Editing a nanobody against Galdieria Pcc1

The starting design was a nanobody modelled against a helical, largely hydrophobic face of the transcription factor Pcc1 from Galdieria.

Target sequence: MESESSTWPCYEEHWVPFASPDLALVALKSIQADPELRPNQVKRILSVQDNSLHVQLYAKDERALRMALQSLQQMIYVVQTAITWFSTDYWKTAA

Starting nanobody: QVQLQESGGGLEQPGGSLRLSCATSGVTGYILIVGWYRQAPGKQRELVATFLLPVLENYADFVEGRFTISRDNAKNTVYLQMNGLRPEDTAVYYCHALIMARATGEPTHYWGQGTQVTVSS

Structure prediction before any mutation:
Amino acid sequence: MESESSTWPCYEEHWVPFASPDLALVALKSIQADPELRPNQVKRILSVQDNSLHVQLYAKDERALRMALQSLQQMIYVVQTAITWFSTDYWKTAA
Amino acid sequence: QVQLQESGGGLEQPGGSLRLSCATSGVTGYILIVGWYRQAPGKQRELVATFLLPVLENYADFVEGRFTISRDNAKNTVYLQMNGLRPEDTAVYYCHALIMARATGEPTHYWGQGTQVTVSS
């Protein structure tokens, strides 16, 4: 595939494990529903492989990459927290 | 301040339909779980239907395919379409949300005031 390194010189790649492929897919769809705020500075590619969410981030500079990574980490934490609460059968009983 | 406001309750005949709405406002965080509970007189509050994040629907067994949860993110509203109503569906229906505050990361439970659904036999 033709590289975007001339437009997007900064790159990071991360793998985030989940308990199952179905849960990794929940994470993918949940994060994709929250659109990228700076699409002309960051390109975000998400996919699922086995039990893992695969994250690829391209950015125009190091600051944009760091901000995008921080935002993504927050979203991953939100998803993981929601899955944890759901897995404790919270949804079956009133809090 | 987070507010959940239910509407759409009322009186129906068996076999009838109602659509409940829950408008959410004042959310300064992430909705982790949102959905519907009900409480009939003399009974414990019980789950009816929920969303996990914007993705996964889940239903109590007694729903038996008669109710459908849905959402309109543009309107910040969650719906419960209730078809095939039965007298045992008579209850106060509550909107519930588990919301993680952006500032603290702490999940907090929020409840609406409830809307009455009555199915006369």
């Amino acid at each position: 595939m033709e590289s975007e390194s001339s437009t997007w010189p900064c790159y990071e790649e991360h793998w985030v494990p989940f308990a199952s492929p179905d849960l990794a897919l929940v994470a993918l769809k949940s994060i994709q529903a929250d659109p990228e705020l700076r699409p002309n500075q960051v390109k975000r590619i998400l996919s699922v492989q086995d039990n893992s969410l695969h994250v690829q981030l391209y950015a125009k500079d190091e600051r944009a990459l760091r901000m995008a990574l921080q935002s993504l980490q927050q979203m991953i934490y939100v998803v993981q927290t929601a899955i944890t609460w759901f897995s404790t059968d919270y949804w079956k009983t009133a809090a | 301040q987070v507010q959940l406001q239910e509407s759409g309750g009322g009186l129906e005949q068996p076999g009838g339909s109602l659509r409940l709405s829950c408008a959410t406002s004042g959310v300064t965080g992430y909705i982790l779980i949102v959905g519907w509970y009900r409480q009939a007189p003399g009974k414990q509050r019980e789950l009816v239907a929920t969303f996990l994040l914007p993705v996964l629907e889940n239903y109590a067994d007694f729903v038996e395919g008669r109710f459908t949860i849905s959402r309109d993110n543009a309107k910040n509203t969650v719906y419960l379409q209730m078809n095939g109503l039965r007298p045992e569906d008579t209850a106060v229906y509550y909107c519930h949300a588990l919301i993680m505050a952006r500032a603290t990361g702490e999940p907090t439970h929020y409840w609406g005031q409830g809307t009455q659904v009555t199915v006369s036999s």

All structures and outcomes here were computed, not measured. Numbering runs sequentially along each chain rather than by an antibody scheme, and residues belong to the binder unless marked as the target's.

In CDR1, Y30 and L32 lay along the target helix bearing V78 and A82. CDR2 reached from target V26 and S30 across to F86 and W91, while CDR3 covered target Y77, T81, W85 and Y90. Framework residues touched the target's W91 and A94. This design served as the current lead at the outset.

One would expect the P54L/V55I variant to bind more tightly than the starting design. I55 kept valine's contacts with target V26, K29 and S30, while L54 gave up proline's contact with target S30. Nearby, L52 gained target I83 and L53 gained target V26, though Y30 lost target Q74. CDR2 may have settled more snugly, but neither edit can be credited alone. This became the current lead.

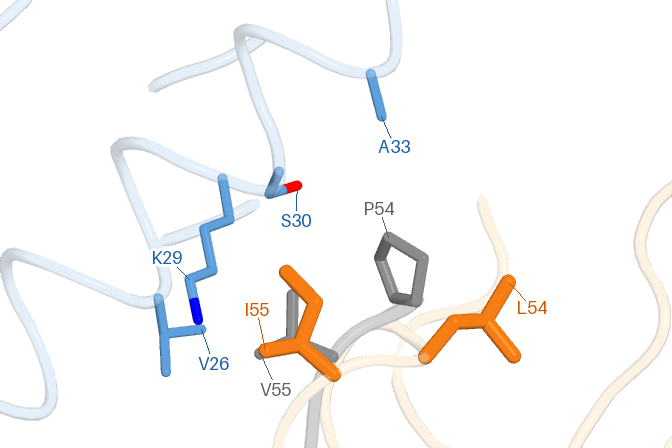
P54L/V55I near target V26, K29 and S30, with old side chains gray, new ones orange and target residues blue. Dashes in these pictures mark polar contacts in a single prediction; only those that persist from model to model count as bonds in the text.

The way I see it, L52I/G105N was a predicted loss for binding. L52 had touched target A82, I83 and F86, but isoleucine, which branches closer to the backbone, reached only the last. New hydrogen bonds from N105 and R102 to target Q74 apparently did not compensate, and the edits were dropped.

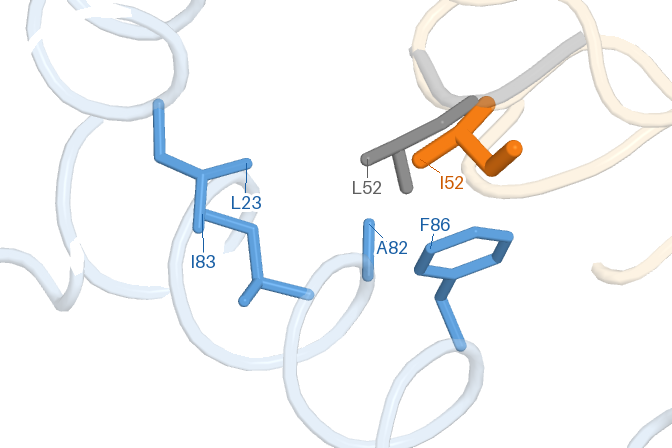
L52I beside target L23, A82, I83 and F86.

For the binder carrying M100L/R102Y, the modelled association was on par with the current lead. The shorter L100 held target Y77 and V78 but lost target T81, which L32 picked up. Position 102 had no lasting contact as either residue. Neither edit was kept.

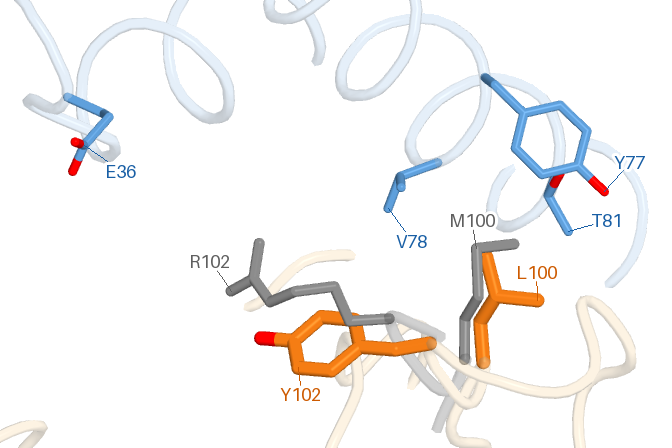
M100L/R102Y with target E36, Y77, V78 and T81.

Under L32F/L53H, the predicted affinity fell sharply. Both leucines had rested on target A82, with L53 also meeting target V26 and V79. The variant could not be placed reliably, perhaps because rigid rings, one of them polar, fit this aliphatic patch poorly.

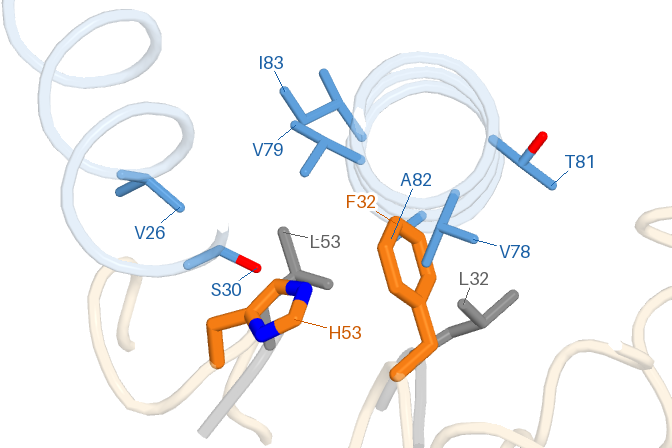
L32F/L53H laid onto the current lead's pose, near target V26, V79 and A82.

With Y30I/I33K, recognition of the target was predicted to deteriorate severely. Y30 had covered target M75 and V78, and I33 had sat against target W85 and F86. No dependable pose emerged. Burying lysine's charge could be costly, as could losing the tyrosine ring.

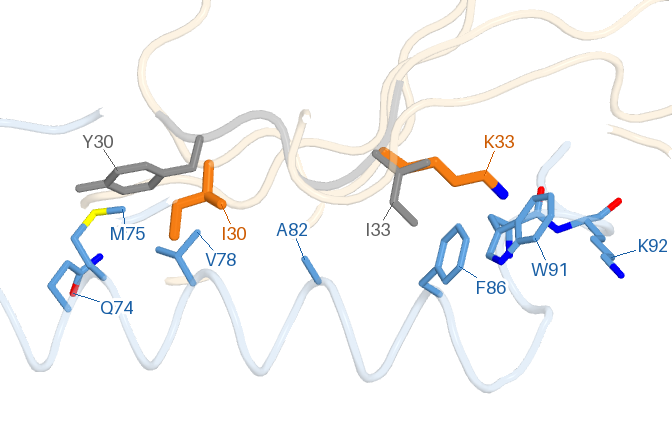
Y30I/I33K laid onto the current lead's pose, near target M75, V78 and F86.

The Y30N/L53F variant was expected to bind far more weakly than the current lead. Its placement was uncertain, leaving no new contacts to read. Small, polar asparagine would probably cover target M75 and V78 poorly, while phenylalanine might crowd the space beside target V79 and A82.

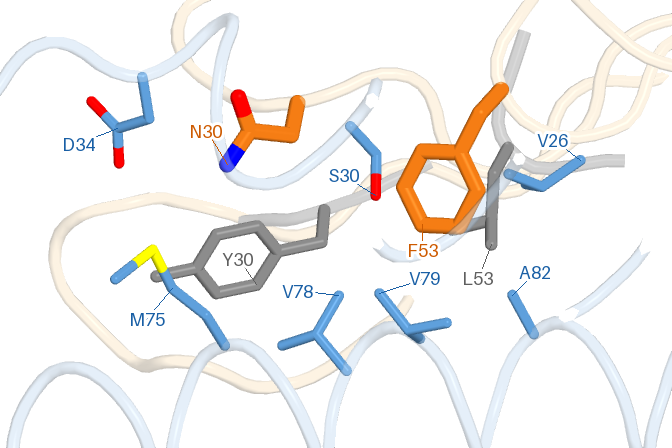
Y30N/L53F with target V26, M75, V78, V79 and A82.

I read L54P/P107S as a large loss for predicted binding. P107 had leaned on target W85, which serine only grazed. With proline back at 54, the contacts of L52 with target I83 and L53 with target V26 disappeared again. Position 54 may therefore shape its neighbours' packing, although either edit could explain the loss.

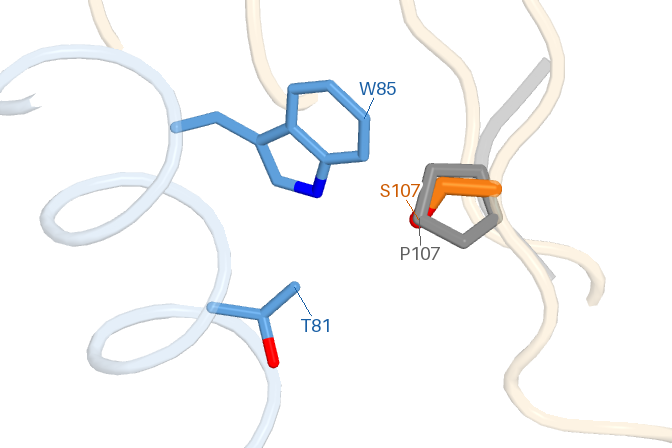
P107S beside target T81 and W85.

For the binder carrying L32T, the computed association was strongly disfavored. Leucine had reached target A82, and this edit alone left the complex without a credible arrangement. Threonine is probably too short or too polar for that spot.

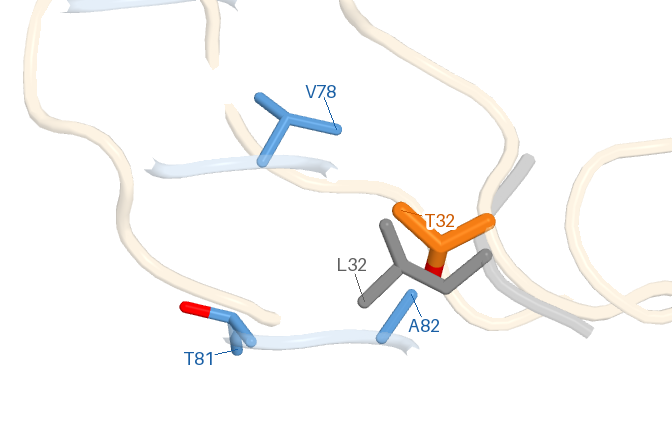
L32T near target V78, T81 and A82.

Under L53F alone, the modelled affinity dropped steeply, and again no reliable pose was found. This edit could thus have accounted for the Y30N/L53F result. Since phenylalanine is also hydrophobic, the site formed by target V26, V79 and A82 appears to select for size and shape.

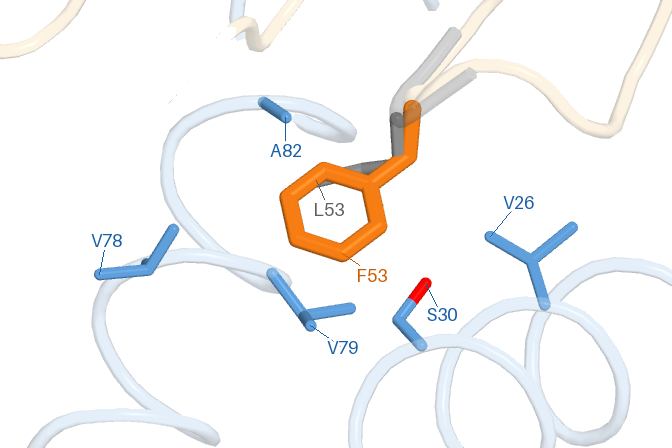
L53F among target V26, S30, V79 and A82.

With L52Y/H109Y, predicted recognition deteriorated greatly. In the current lead, L52 nestled among target A82, I83 and F86, and H109 touched target A94. The variant had no trustworthy placement. Tyrosine may be too bulky at 52, but its effect cannot be separated from the edit at 109. The current lead still carried only P54L/V55I.

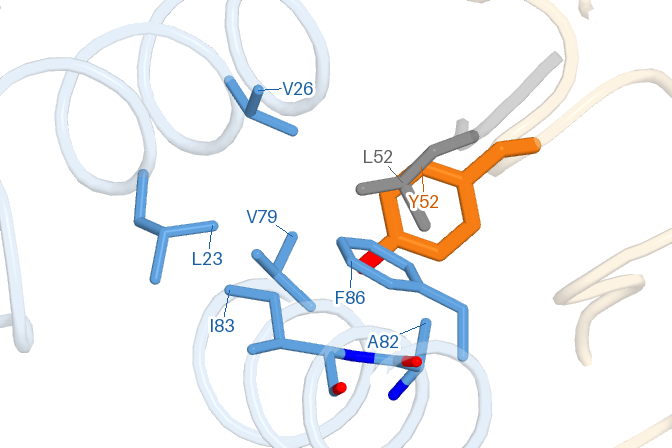
L52Y among target V26, A82, I83 and F86.

One would expect N58K/P107V to bind more tightly than the current lead. Position 58 stayed on target F86 and position 107 on target W85, so the contacts alone do not explain the gain. Lysine's methylenes or valine's methyl groups might lie better against those rings. Both edits were carried forward.

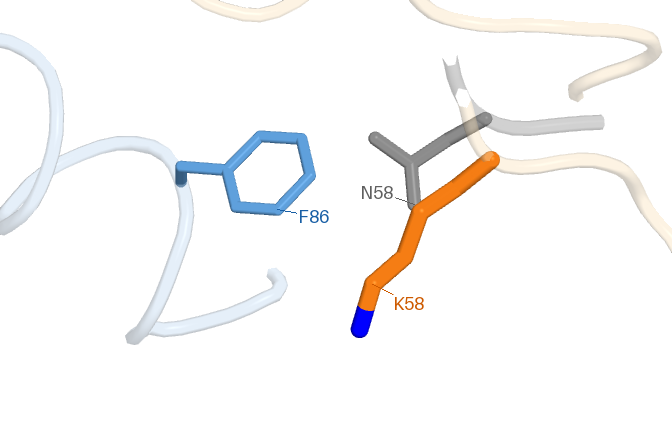
N58K beside target F86.

As I see it, L53S/K58R was a major predicted loss. Serine removed most of the side chain that had met target V26, V79 and A82, and no convincing pose remained. An unfilled hydrophobic site is a plausible cause, though replacing the lysine on target F86 may have contributed.

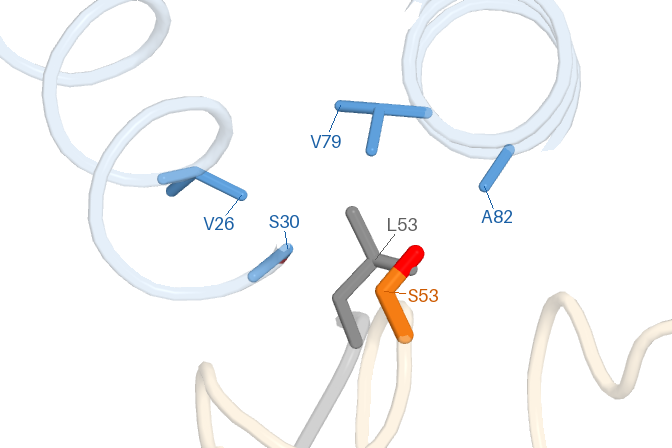
L53S near target V26, S30, V79 and A82.

For the Y30M/L32V variant, the modelled association was heavily disfavored relative to the current lead. M30 still touched target M75 and V78, and V32 kept target A82 while adding W85. However, the binder shifted: I33 lost target F86, I55 lost target S30 and M100 lost target Y77. New contacts, including a salt bridge from R102 to target D34, seemingly could not offset the displacement.

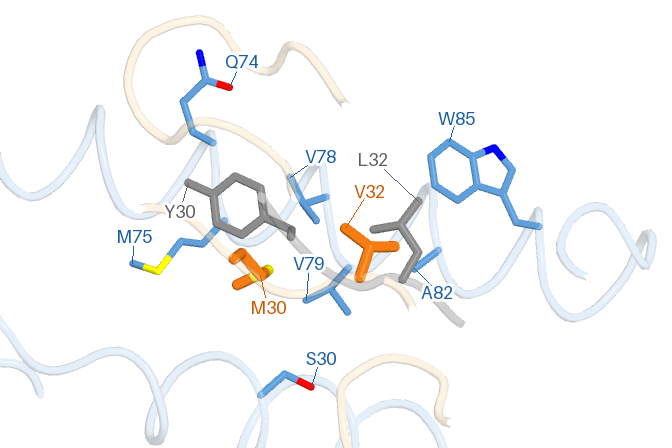
Y30M/L32V with target M75, V78, A82 and W85.

Under I33L, the predicted affinity hardly moved. Leucine kept target F86 but released target W85, while Y37 gained target A94 and L52 gained target V26. A similar aliphatic side chain seems tolerable here, but the edit was not adopted.

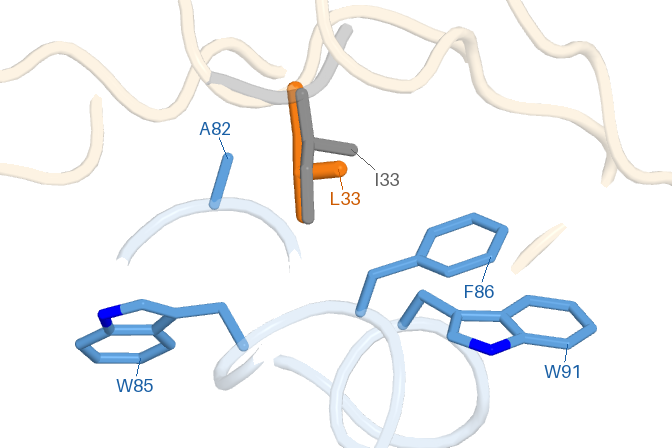
I33L near target A82, W85, F86 and W91.

With L53I/I55V, recognition was expected to deteriorate. I53 kept target V79 but exchanged target V26 and A82 for S30, which the shorter V55 no longer reached. Even an isomer of leucine may fit less well at 53, although the trimming at 55 could share the blame.

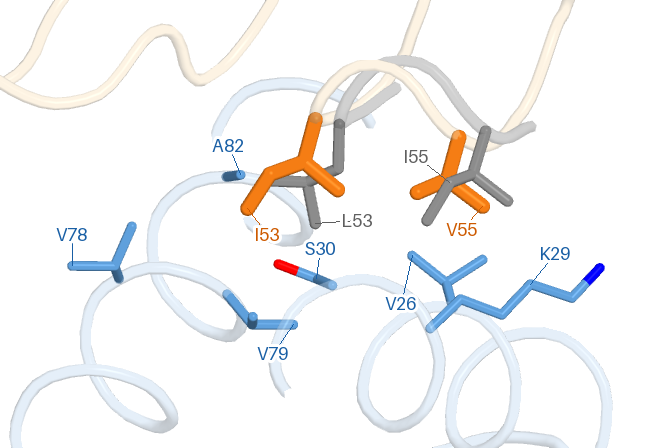
L53I/I55V with target V26, K29, S30, V79 and A82.

One would expect I33Y/K58G to bind more weakly than the current lead. Y33 met target W91 instead of W85 and F86, and glycine had no side chain to replace lysine's packing. Target F86 thus lost both of these partners, a likely reason for the decline.

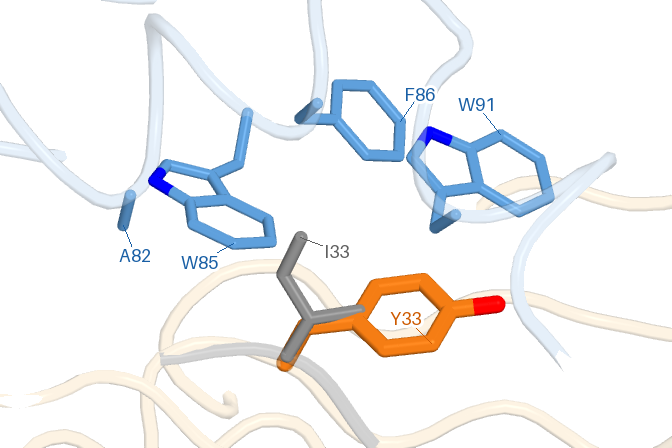
I33Y beside target A82, W85, F86 and W91.

To my eye, E57A was a gain for predicted binding. Neither glutamate nor alanine made a persistent target contact. L52 gained target V26, but it had also done so with I33L to no net benefit, so the contacts leave the result unexplained. Removing the charge may have helped indirectly. The edit was kept.

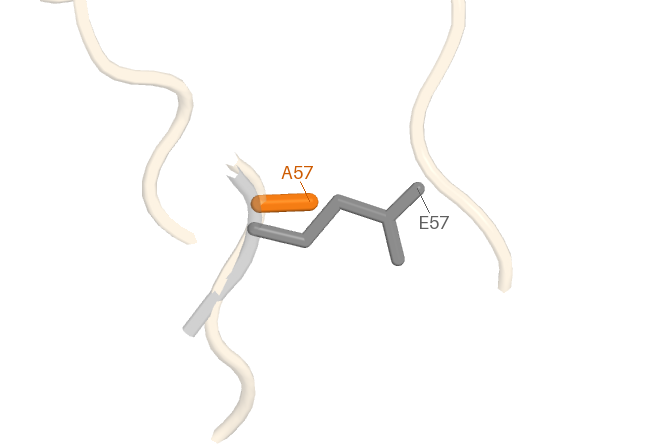
E57A, with no target residue close enough to be drawn.

The best design overall carried P54L/V55I/E57A/N58K/P107V. It was predicted to bind far better than the start, through a confidently modelled interface.

Final nanobody: QVQLQESGGGLEQPGGSLRLSCATSGVTGYILIVGWYRQAPGKQRELVATFLLLILAKYADFVEGRFTISRDNAKNTVYLQMNGLRPEDTAVYYCHALIMARATGEVTHYWGQGTQVTVSS

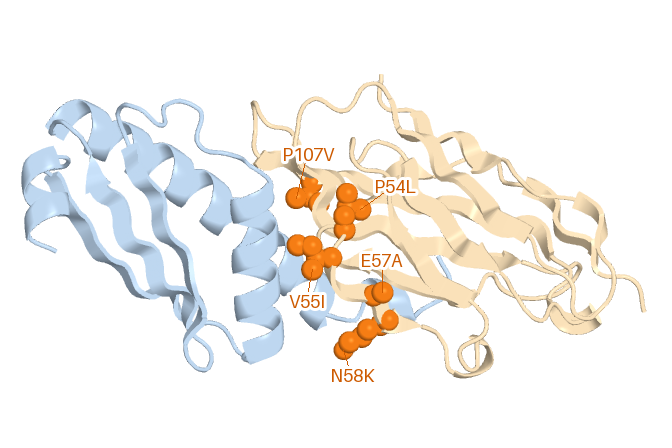
The final complex, with the target pale blue, the binder pale orange and side chains that differ from the start as orange spheres.

For this target, the predictions favor closely fitted hydrophobic packing. At the centre, they favor leucines at binder positions 32, 52 and 53, gathered around target A82 and extending to target V26, V79, I83 and F86. Every variant that replaced one of them fared worse, though only 32 and 53 were tested alone. Around them, the favored arrangement has Y30 on target V78, isoleucine or leucine at 33 on target F86, I55 on target V26, K29 and S30, and methionine or leucine at 100 on target Y77 and V78.

The target's aromatic residues were best kept covered, with K58 on target F86, L98 and V107 on target W85, and L47 and T50 on target W91. Leucine at 54 and alanine at 57 featured in the gains without steady contacts of their own. The predictions argue against rings or small polar residues in place of the central leucines, and suggest caution with a charge or ring at 33 and with trading established packing for a new hydrogen bond or salt bridge.